# Minibinder swaps at a loop of bacterial hypoxanthine phosphoribosyltransferase

A proline sits at the center of the binding site on bacterial hypoxanthine phosphoribosyltransferase, in a loop that mixes nonpolar and charged side chains. The binder is a helical, 76-residue miniprotein. All structures and effects of sequence changes described here are computed, not measured.

Target sequence: MKEQIGVMLSSSEVETRISEMAEAIDKAYEGKTIHLIGILKGSVFFMCELAKRMKNPVTMDFMSVSSYGDGTKSSGIVKLNKDLDESIEGRDVIIVEDILDSGRTLSYLVKLLGERKPASLNVITLLDKPDRRVIPVELYMTGFEIPDRFVVGYGLDCAQKYRNLPYIGVIEQ

Starting binder: MTLEEYRAEYEYGRRLLRMAASLDAGDFAALREQGLIVNGDGYLRRLRRFLRTVRRVARRLIRRYAEALAREAARQ

Modelled complex:
Amino acid sequence: MKEQIGVMLSSSEVETRISEMAEAIDKAYEGKTIHLIGILKGSVFFMCELAKRMKNPVTMDFMSVSSYGDGTKSSGIVKLNKDLDESIEGRDVIIVEDILDSGRTLSYLVKLLGERKPASLNVITLLDKPDRRVIPVELYMTGFEIPDRFVVGYGLDCAQKYRNLPYIGVIEQ
Amino acid sequence: MTLEEYRAEYEYGRRLLRMAASLDAGDFAALREQGLIVNGDGYLRRLRRFLRTVRRVARRLIRRYAEALAREAARQ
Repeated sequence: MKEQIGVMLSSSEVETRISEMAEAIDKAYEGKTIHLIGILKGSVFFMCELAKRMKNPVTMDFMSVSSYGDGTKSSGIVKLNKDLDESIEGRDVIIVEDILDSGRTLSYLVKLLGERKPASLNVITLLDKPDRRVIPVELYMTGFEIPDRFVVGYGLDCAQKYRNLPYIGVIEQ
Repeated sequence: MTLEEYRAEYEYGRRLLRMAASLDAGDFAALREQGLIVNGDGYLRRLRRFLRTVRRVARRLIRRYAEALAREAARQ
């Protein structure tokens, strides 16, 4: 299948927004070390670009999760493929994800990680697709709110393709 | 999704609305007086923004069930 990819958000638009997010987070977390937890694999591009722009001390860890079931209908159950390497107890934690759509994965992760007694726990995403939401999740900050379109780039994939696009594209087919 | 699954989402949406109404009816002045909200502007702004999100999700789930019922009725 050949996909036609239109540009929804240019690379300069994304980069500018990430710089704004980094500045806002630095101000809000003044005096603190910021512990970023990236949700593999989609968050990698966004998290790395964000971290490079931050001036506060930053530490990083990663998780990998997947949903149970056939993938066309969420079962509401999340499988933890890779847990964190380090304890988050007492840390100021930001969960970093590429996109929030249904809320099933992030709501599970917020509950799971909140039980581990971080000093603070907030969620940020590059994209927010609220029309797909079925479980509310409090977002500390999002890069862009987008319509219910299939997007790729900046870590987001279609069958593992297009993750490395330096912009947010939309698939027309 | 089955009608039973849509109904479960509807019930969850109803619970979300009740939760949001309860928090809106809360007396924030009393909470501040008891020291439960000490630097209120930032926290209260985030809470209000989140409650708007909660209501938006709840209304969507309720609407989806109504639409599913209508589709089922049209098939019968």

The proline, target P136, initially touches Y12 and L16 in binder helix 1 and F50, V54 and V57 in helix 3. On either side, binder R46 forms a salt bridge with target E138, and binder R60 with target D131. Swaps are always in the binder, and each mutant is built on and compared with the reference, the best design so far.

## Y12I + R60V

Y12I + R60V versus the reference gives a large predicted advantage to the reference. Y12 rests on target I135 and P136, while R60 pairs with D131 and hydrogen-bonds to the backbone of P130 and R133. Isoleucine is smaller than tyrosine, and valine cannot make arginine's polar bonds. The mutant has no reliable placement, and either swap could be responsible.

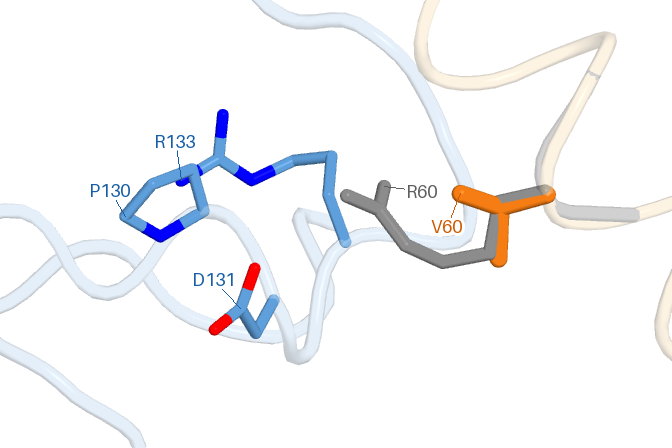
R60V on the reference pose near target P130, D131 and R133, with the old side chain gray, the new one orange and target residues blue. These views use one predicted model apiece and draw its polar contacts as dashes; the description keeps to bonds found in a majority of the models.

## T53A + V57A + R64W

The computed effect of T53A + V57A + R64W on binding is strongly unfavorable. All three lie in helix 3. V57 packs against target R133, V134 and P136, whereas T53 only grazes R133 and P136, and R64 grazes V134. Shrinking V57 plausibly leaves a gap, but no dependable complex emerges to separate this from the other swaps.

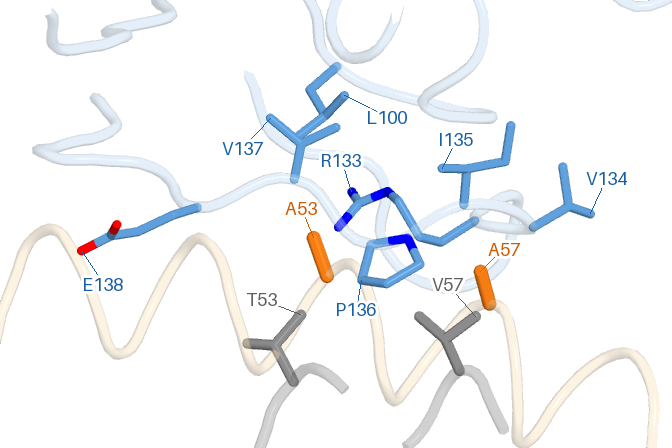
V57A and T53A on the reference pose, beside the target stretch from R133 to E138.

## T53W + R56W + R60S

The T53W + R56W + R60S mutant's affinity is estimated to be far below that of the reference, and its docking is uncertain. Tryptophans may crowd helix 3 where T53 and R56 sit just at the target surface, the latter near P130. Serine also lacks the charge and reach that R60 uses to engage D131.

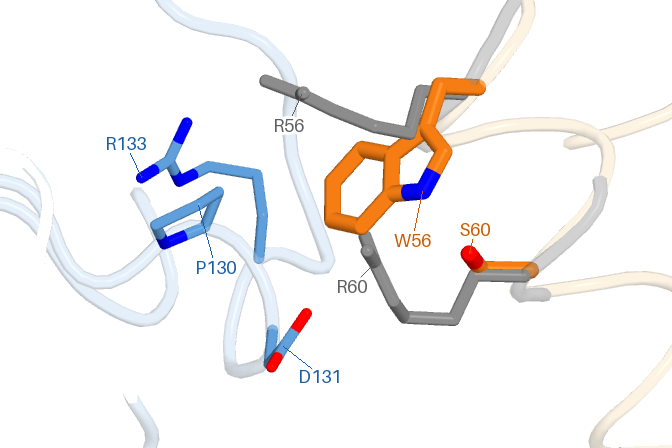
R60S and R56W on the reference pose, near target P130, D131 and R133.

## L17E + Y43S + A74R

If L17E + Y43S + A74R is introduced, binding is expected to improve. These positions, in helix 1, the loop before helix 3 and helix 3 itself, have no lasting target contact before or after. Binder I37 newly packs against target V110, which suggests an indirect shift of the binder loop. The mutant becomes the reference, with no single swap identifiable as the cause.

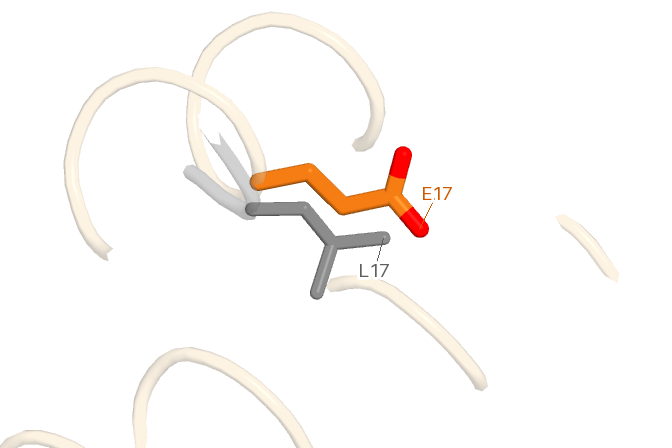
L17E, with no target residue close enough to draw.

## L16F + R64Y

With L16F + R64Y, the binder is predicted to engage the target much less readily and finds no well-defined pose. L16 lies against target P136, where a phenyl ring may be too bulky. The tyrosine simultaneously removes a positive charge next to target V134, so the cause remains open.

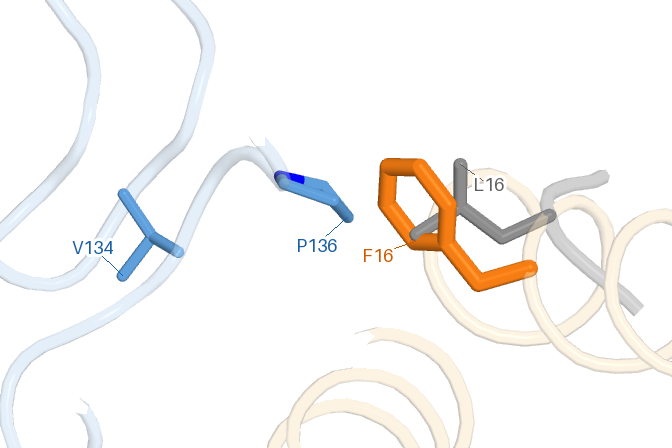
L16F beside target V134 and P136.

## R15F + L51R

R15F + L51R versus the reference gives the predicted advantage to the mutant, which is carried forward. Neither position, in helices 1 and 3 respectively, holds a target contact in either design. The binder loop adjusts, however: L36 forms a backbone-to-backbone hydrogen bond with target E138, I37 moves from V110 to E138, and V38 takes over at V110. The benefit again appears indirect.

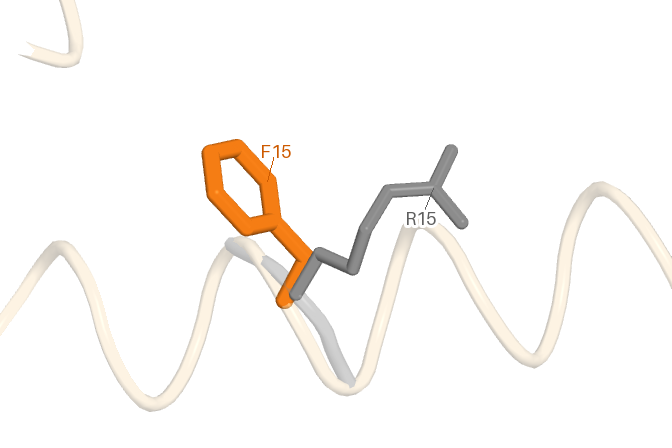
R15F, with no target residue within drawing range.

## L36Y

The computed effect of L36Y on binding is strongly unfavorable. In the binder loop, L36 touches target P136 and bonds to the E138 backbone, while the tyrosine keeps no stable contact. I37 also leaves E138 and V38 leaves V110 and N122, although N39 gains a hydrogen bond to the target L121 backbone. The larger ring probably displaces the loop as a whole.

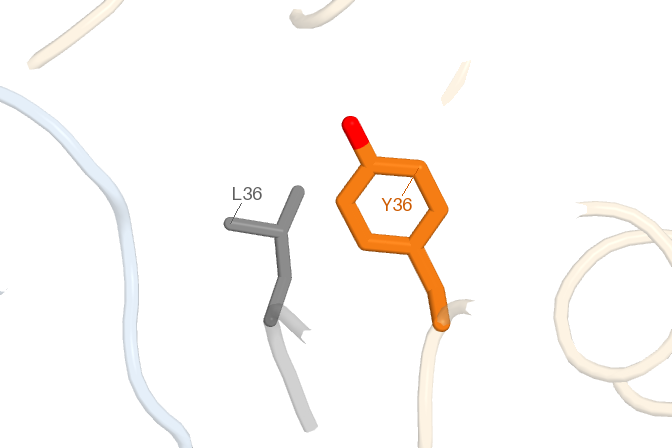
L36Y, with the old binder laid onto the new pose and no target residue near enough to draw.

## N39F + R46V

The N39F + R46V mutant's affinity is estimated to be much lower than the reference's, with no trustworthy pose. R46 hydrogen-bonds to target N122, pairs with E138 and lies against Y140, a combination that short, uncharged valine cannot supply. Phenylalanine also puts bulk where loop residue N39 lightly touches L121 and N122. Both may contribute.

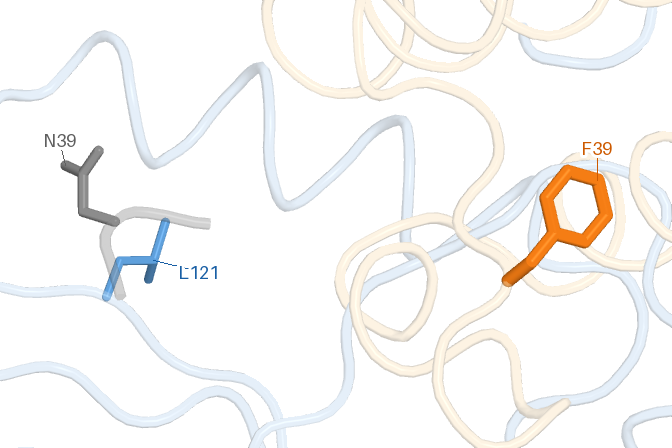
N39F on the reference pose, next to target L121.

## R14E + L23D

If R14E + L23D is introduced, binding is expected to weaken sharply, and the placement becomes unreliable. Neither helix 1 residue has a persistent target contact, so the contacts do not explain this. Aspartate in place of leucine might destabilize the binder's own fold.

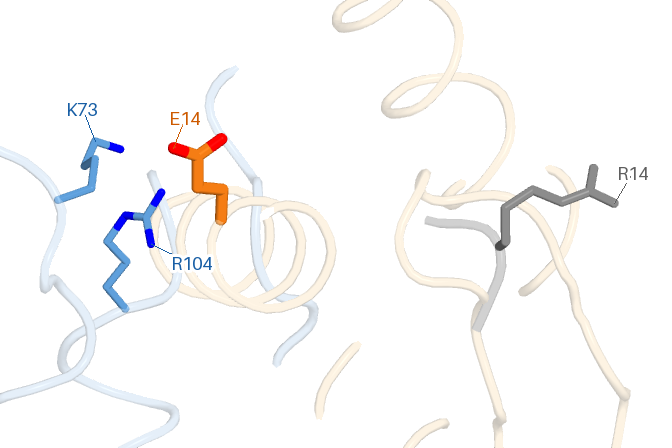
R14E on the reference pose, with target K73 and R104.

## F50N + R60P

With F50N + R60P, the binder is predicted to bind far less readily, without settling on the target. Asparagine removes the ring that covers target P136, V137 and E138. Proline removes the salt bridge to D131 and the hydrogen bonds to the nearby backbone, and it is also likely to distort helix 3.

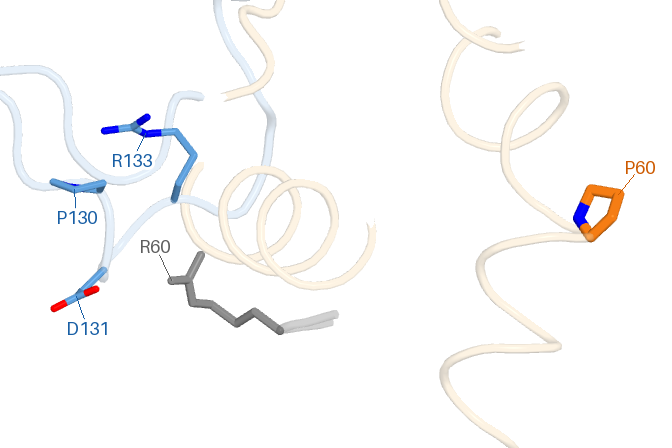
R60P on the reference pose, near target P130, D131 and R133.

## E9Q + A25P + R74A

E9Q + A25P + R74A versus the reference gives a large predicted advantage to the reference. Glutamine neutralizes E9, which forms a salt bridge with target R104. The other positions lie off the interface, but proline may disrupt helix 1, and R74A undoes an earlier retained swap. Lacking a credible pose, the mutant cannot distinguish these explanations.

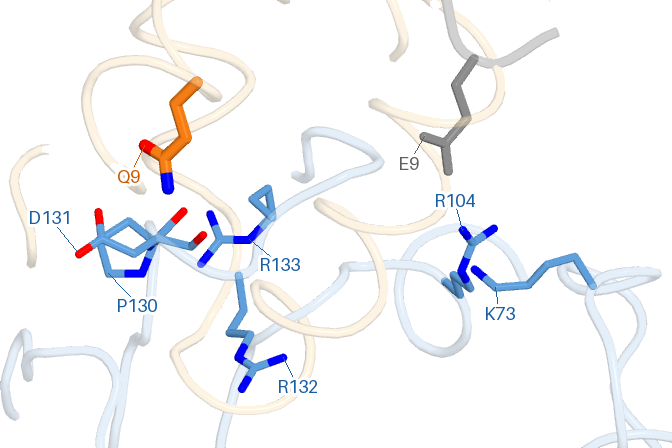
E9Q on the reference pose, with target K73, R104 and P130 through R133.

## Y12R + T53D

The computed effect of Y12R + T53D on binding is unfavorable. D53 gains a salt bridge with target R133. R12 trades tyrosine's packing on I135 for a hydrogen bond to the V134 backbone and brings its positive charge close to target R104, while binder V38 loses touch with N122. Repulsion and lost packing may outweigh the new polar bonds.

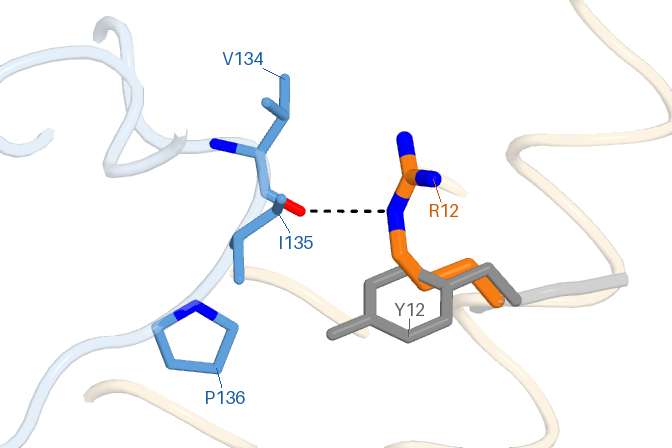
Y12R beside target V134, I135 and P136.

## Y12F + R64K

The Y12F + R64K mutant's affinity is estimated to be far lower than the reference's, and its binding mode is unresolved. Both swaps are conservative: phenylalanine keeps the ring that meets target I135, and lysine keeps the charge near V134. The tyrosine hydroxyl or the arginine headgroup may matter, but the contacts show no clear reason.

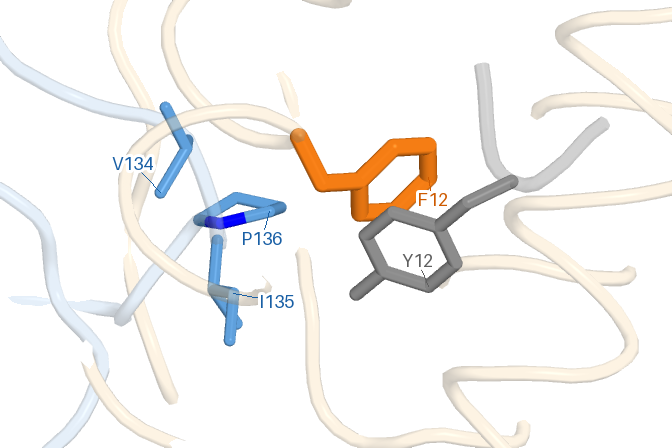
Y12F on the reference pose, beside target V134, I135 and P136.

## Y10F + G42I

If Y10F + G42I is introduced, binding is expected to improve, and this mutant becomes the reference. Position 10 in helix 1 stays off the target, whereas I42 gives the binder loop a side chain that packs against target E138, which glycine did not touch. Binder R49 now pairs with E138 and hydrogen-bonds to the L139 backbone, and N39 bonds to the L121 backbone.

L36 loses its contacts with P136 and E138, and V38 its contact with N122, so these are apparently replaceable. G42I is the more direct explanation for the gain, although it is not tested alone.

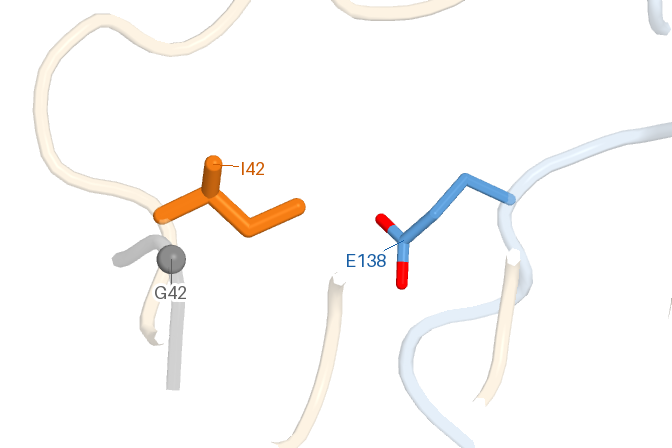
G42I next to target E138.

## Q34N

With Q34N, the binder is predicted to bind the target more readily, and the swap is kept. This helix 2 residue only brushes target K111, both as glutamine and as the shorter asparagine. The gain belongs to this one swap, but the contacts do not account for it.

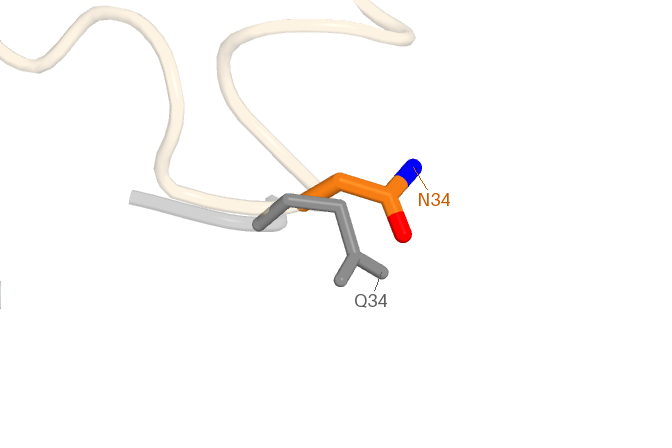
Q34N, with no target residue close enough to show.

## F50K

F50K versus the reference gives a large predicted advantage to the reference, and the mutant has no convincing pose. A flexible, charged lysine replaces the ring lying across target P136, V137 and E138. Although E138 offers an opposite charge, this single swap suggests that the position needs broad nonpolar packing, consistent with the earlier mutant containing F50N.

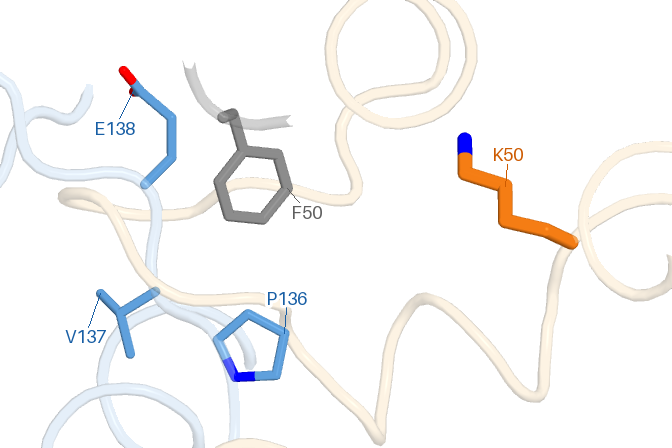
F50K on the reference pose, against target P136, V137 and E138.

## Final design

The best design is the reference that includes Q34N. It carries Y10F + R15F + L17E + Q34N + G42I + Y43S + L51R + A74R, has a confidently modelled interface, and is predicted to bind far better than the start.

Final binder: MTLEEYRAEFEYGRFLERMAASLDAGDFAALRENGLIVNGDISLRRLRRFRRTVRRVARRLIRRYAEALAREARRQ

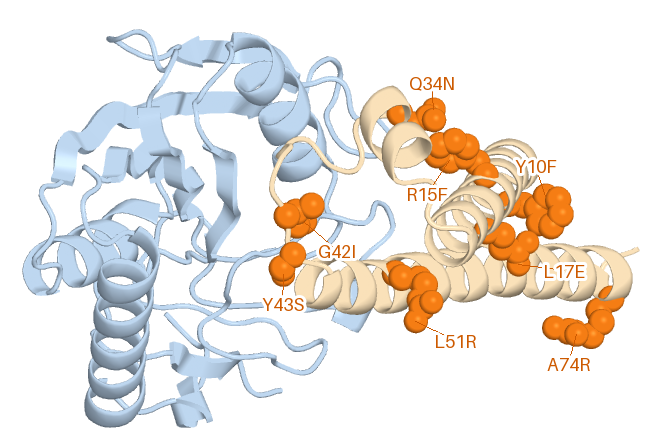
The final complex, with the target pale blue, the binder pale orange and side chains that differ from the start as orange spheres.

## What the target wants from a binder

The predictions favor a nonpolar cover over target V134 to V137, centered on P136: aromatic side chains at binder positions 12 and 50, and aliphatic ones at L16, V54, V57 and L61. Only F50 is supported by a swap made alone.

Arginines flank this patch. Binder R60 engages target D131 and the adjacent backbone, while R46 and R49 pair with E138 and reach N122 and L139, respectively. The binder loop extends the interface with nonpolar V38 against target V110 and L121, I42 against E138, and the N39 amide bonded to L121 and N122.

The predictions disfavor lysine at position 50 and tyrosine at 36. On the weaker evidence of combined swaps, they also argue against replacing Y12, R46, R60 or R64, shrinking V57, and placing proline or tryptophan in the contacting helices. The favored route keeps the central contacts intact and varies the positions around them, where every retained swap lies.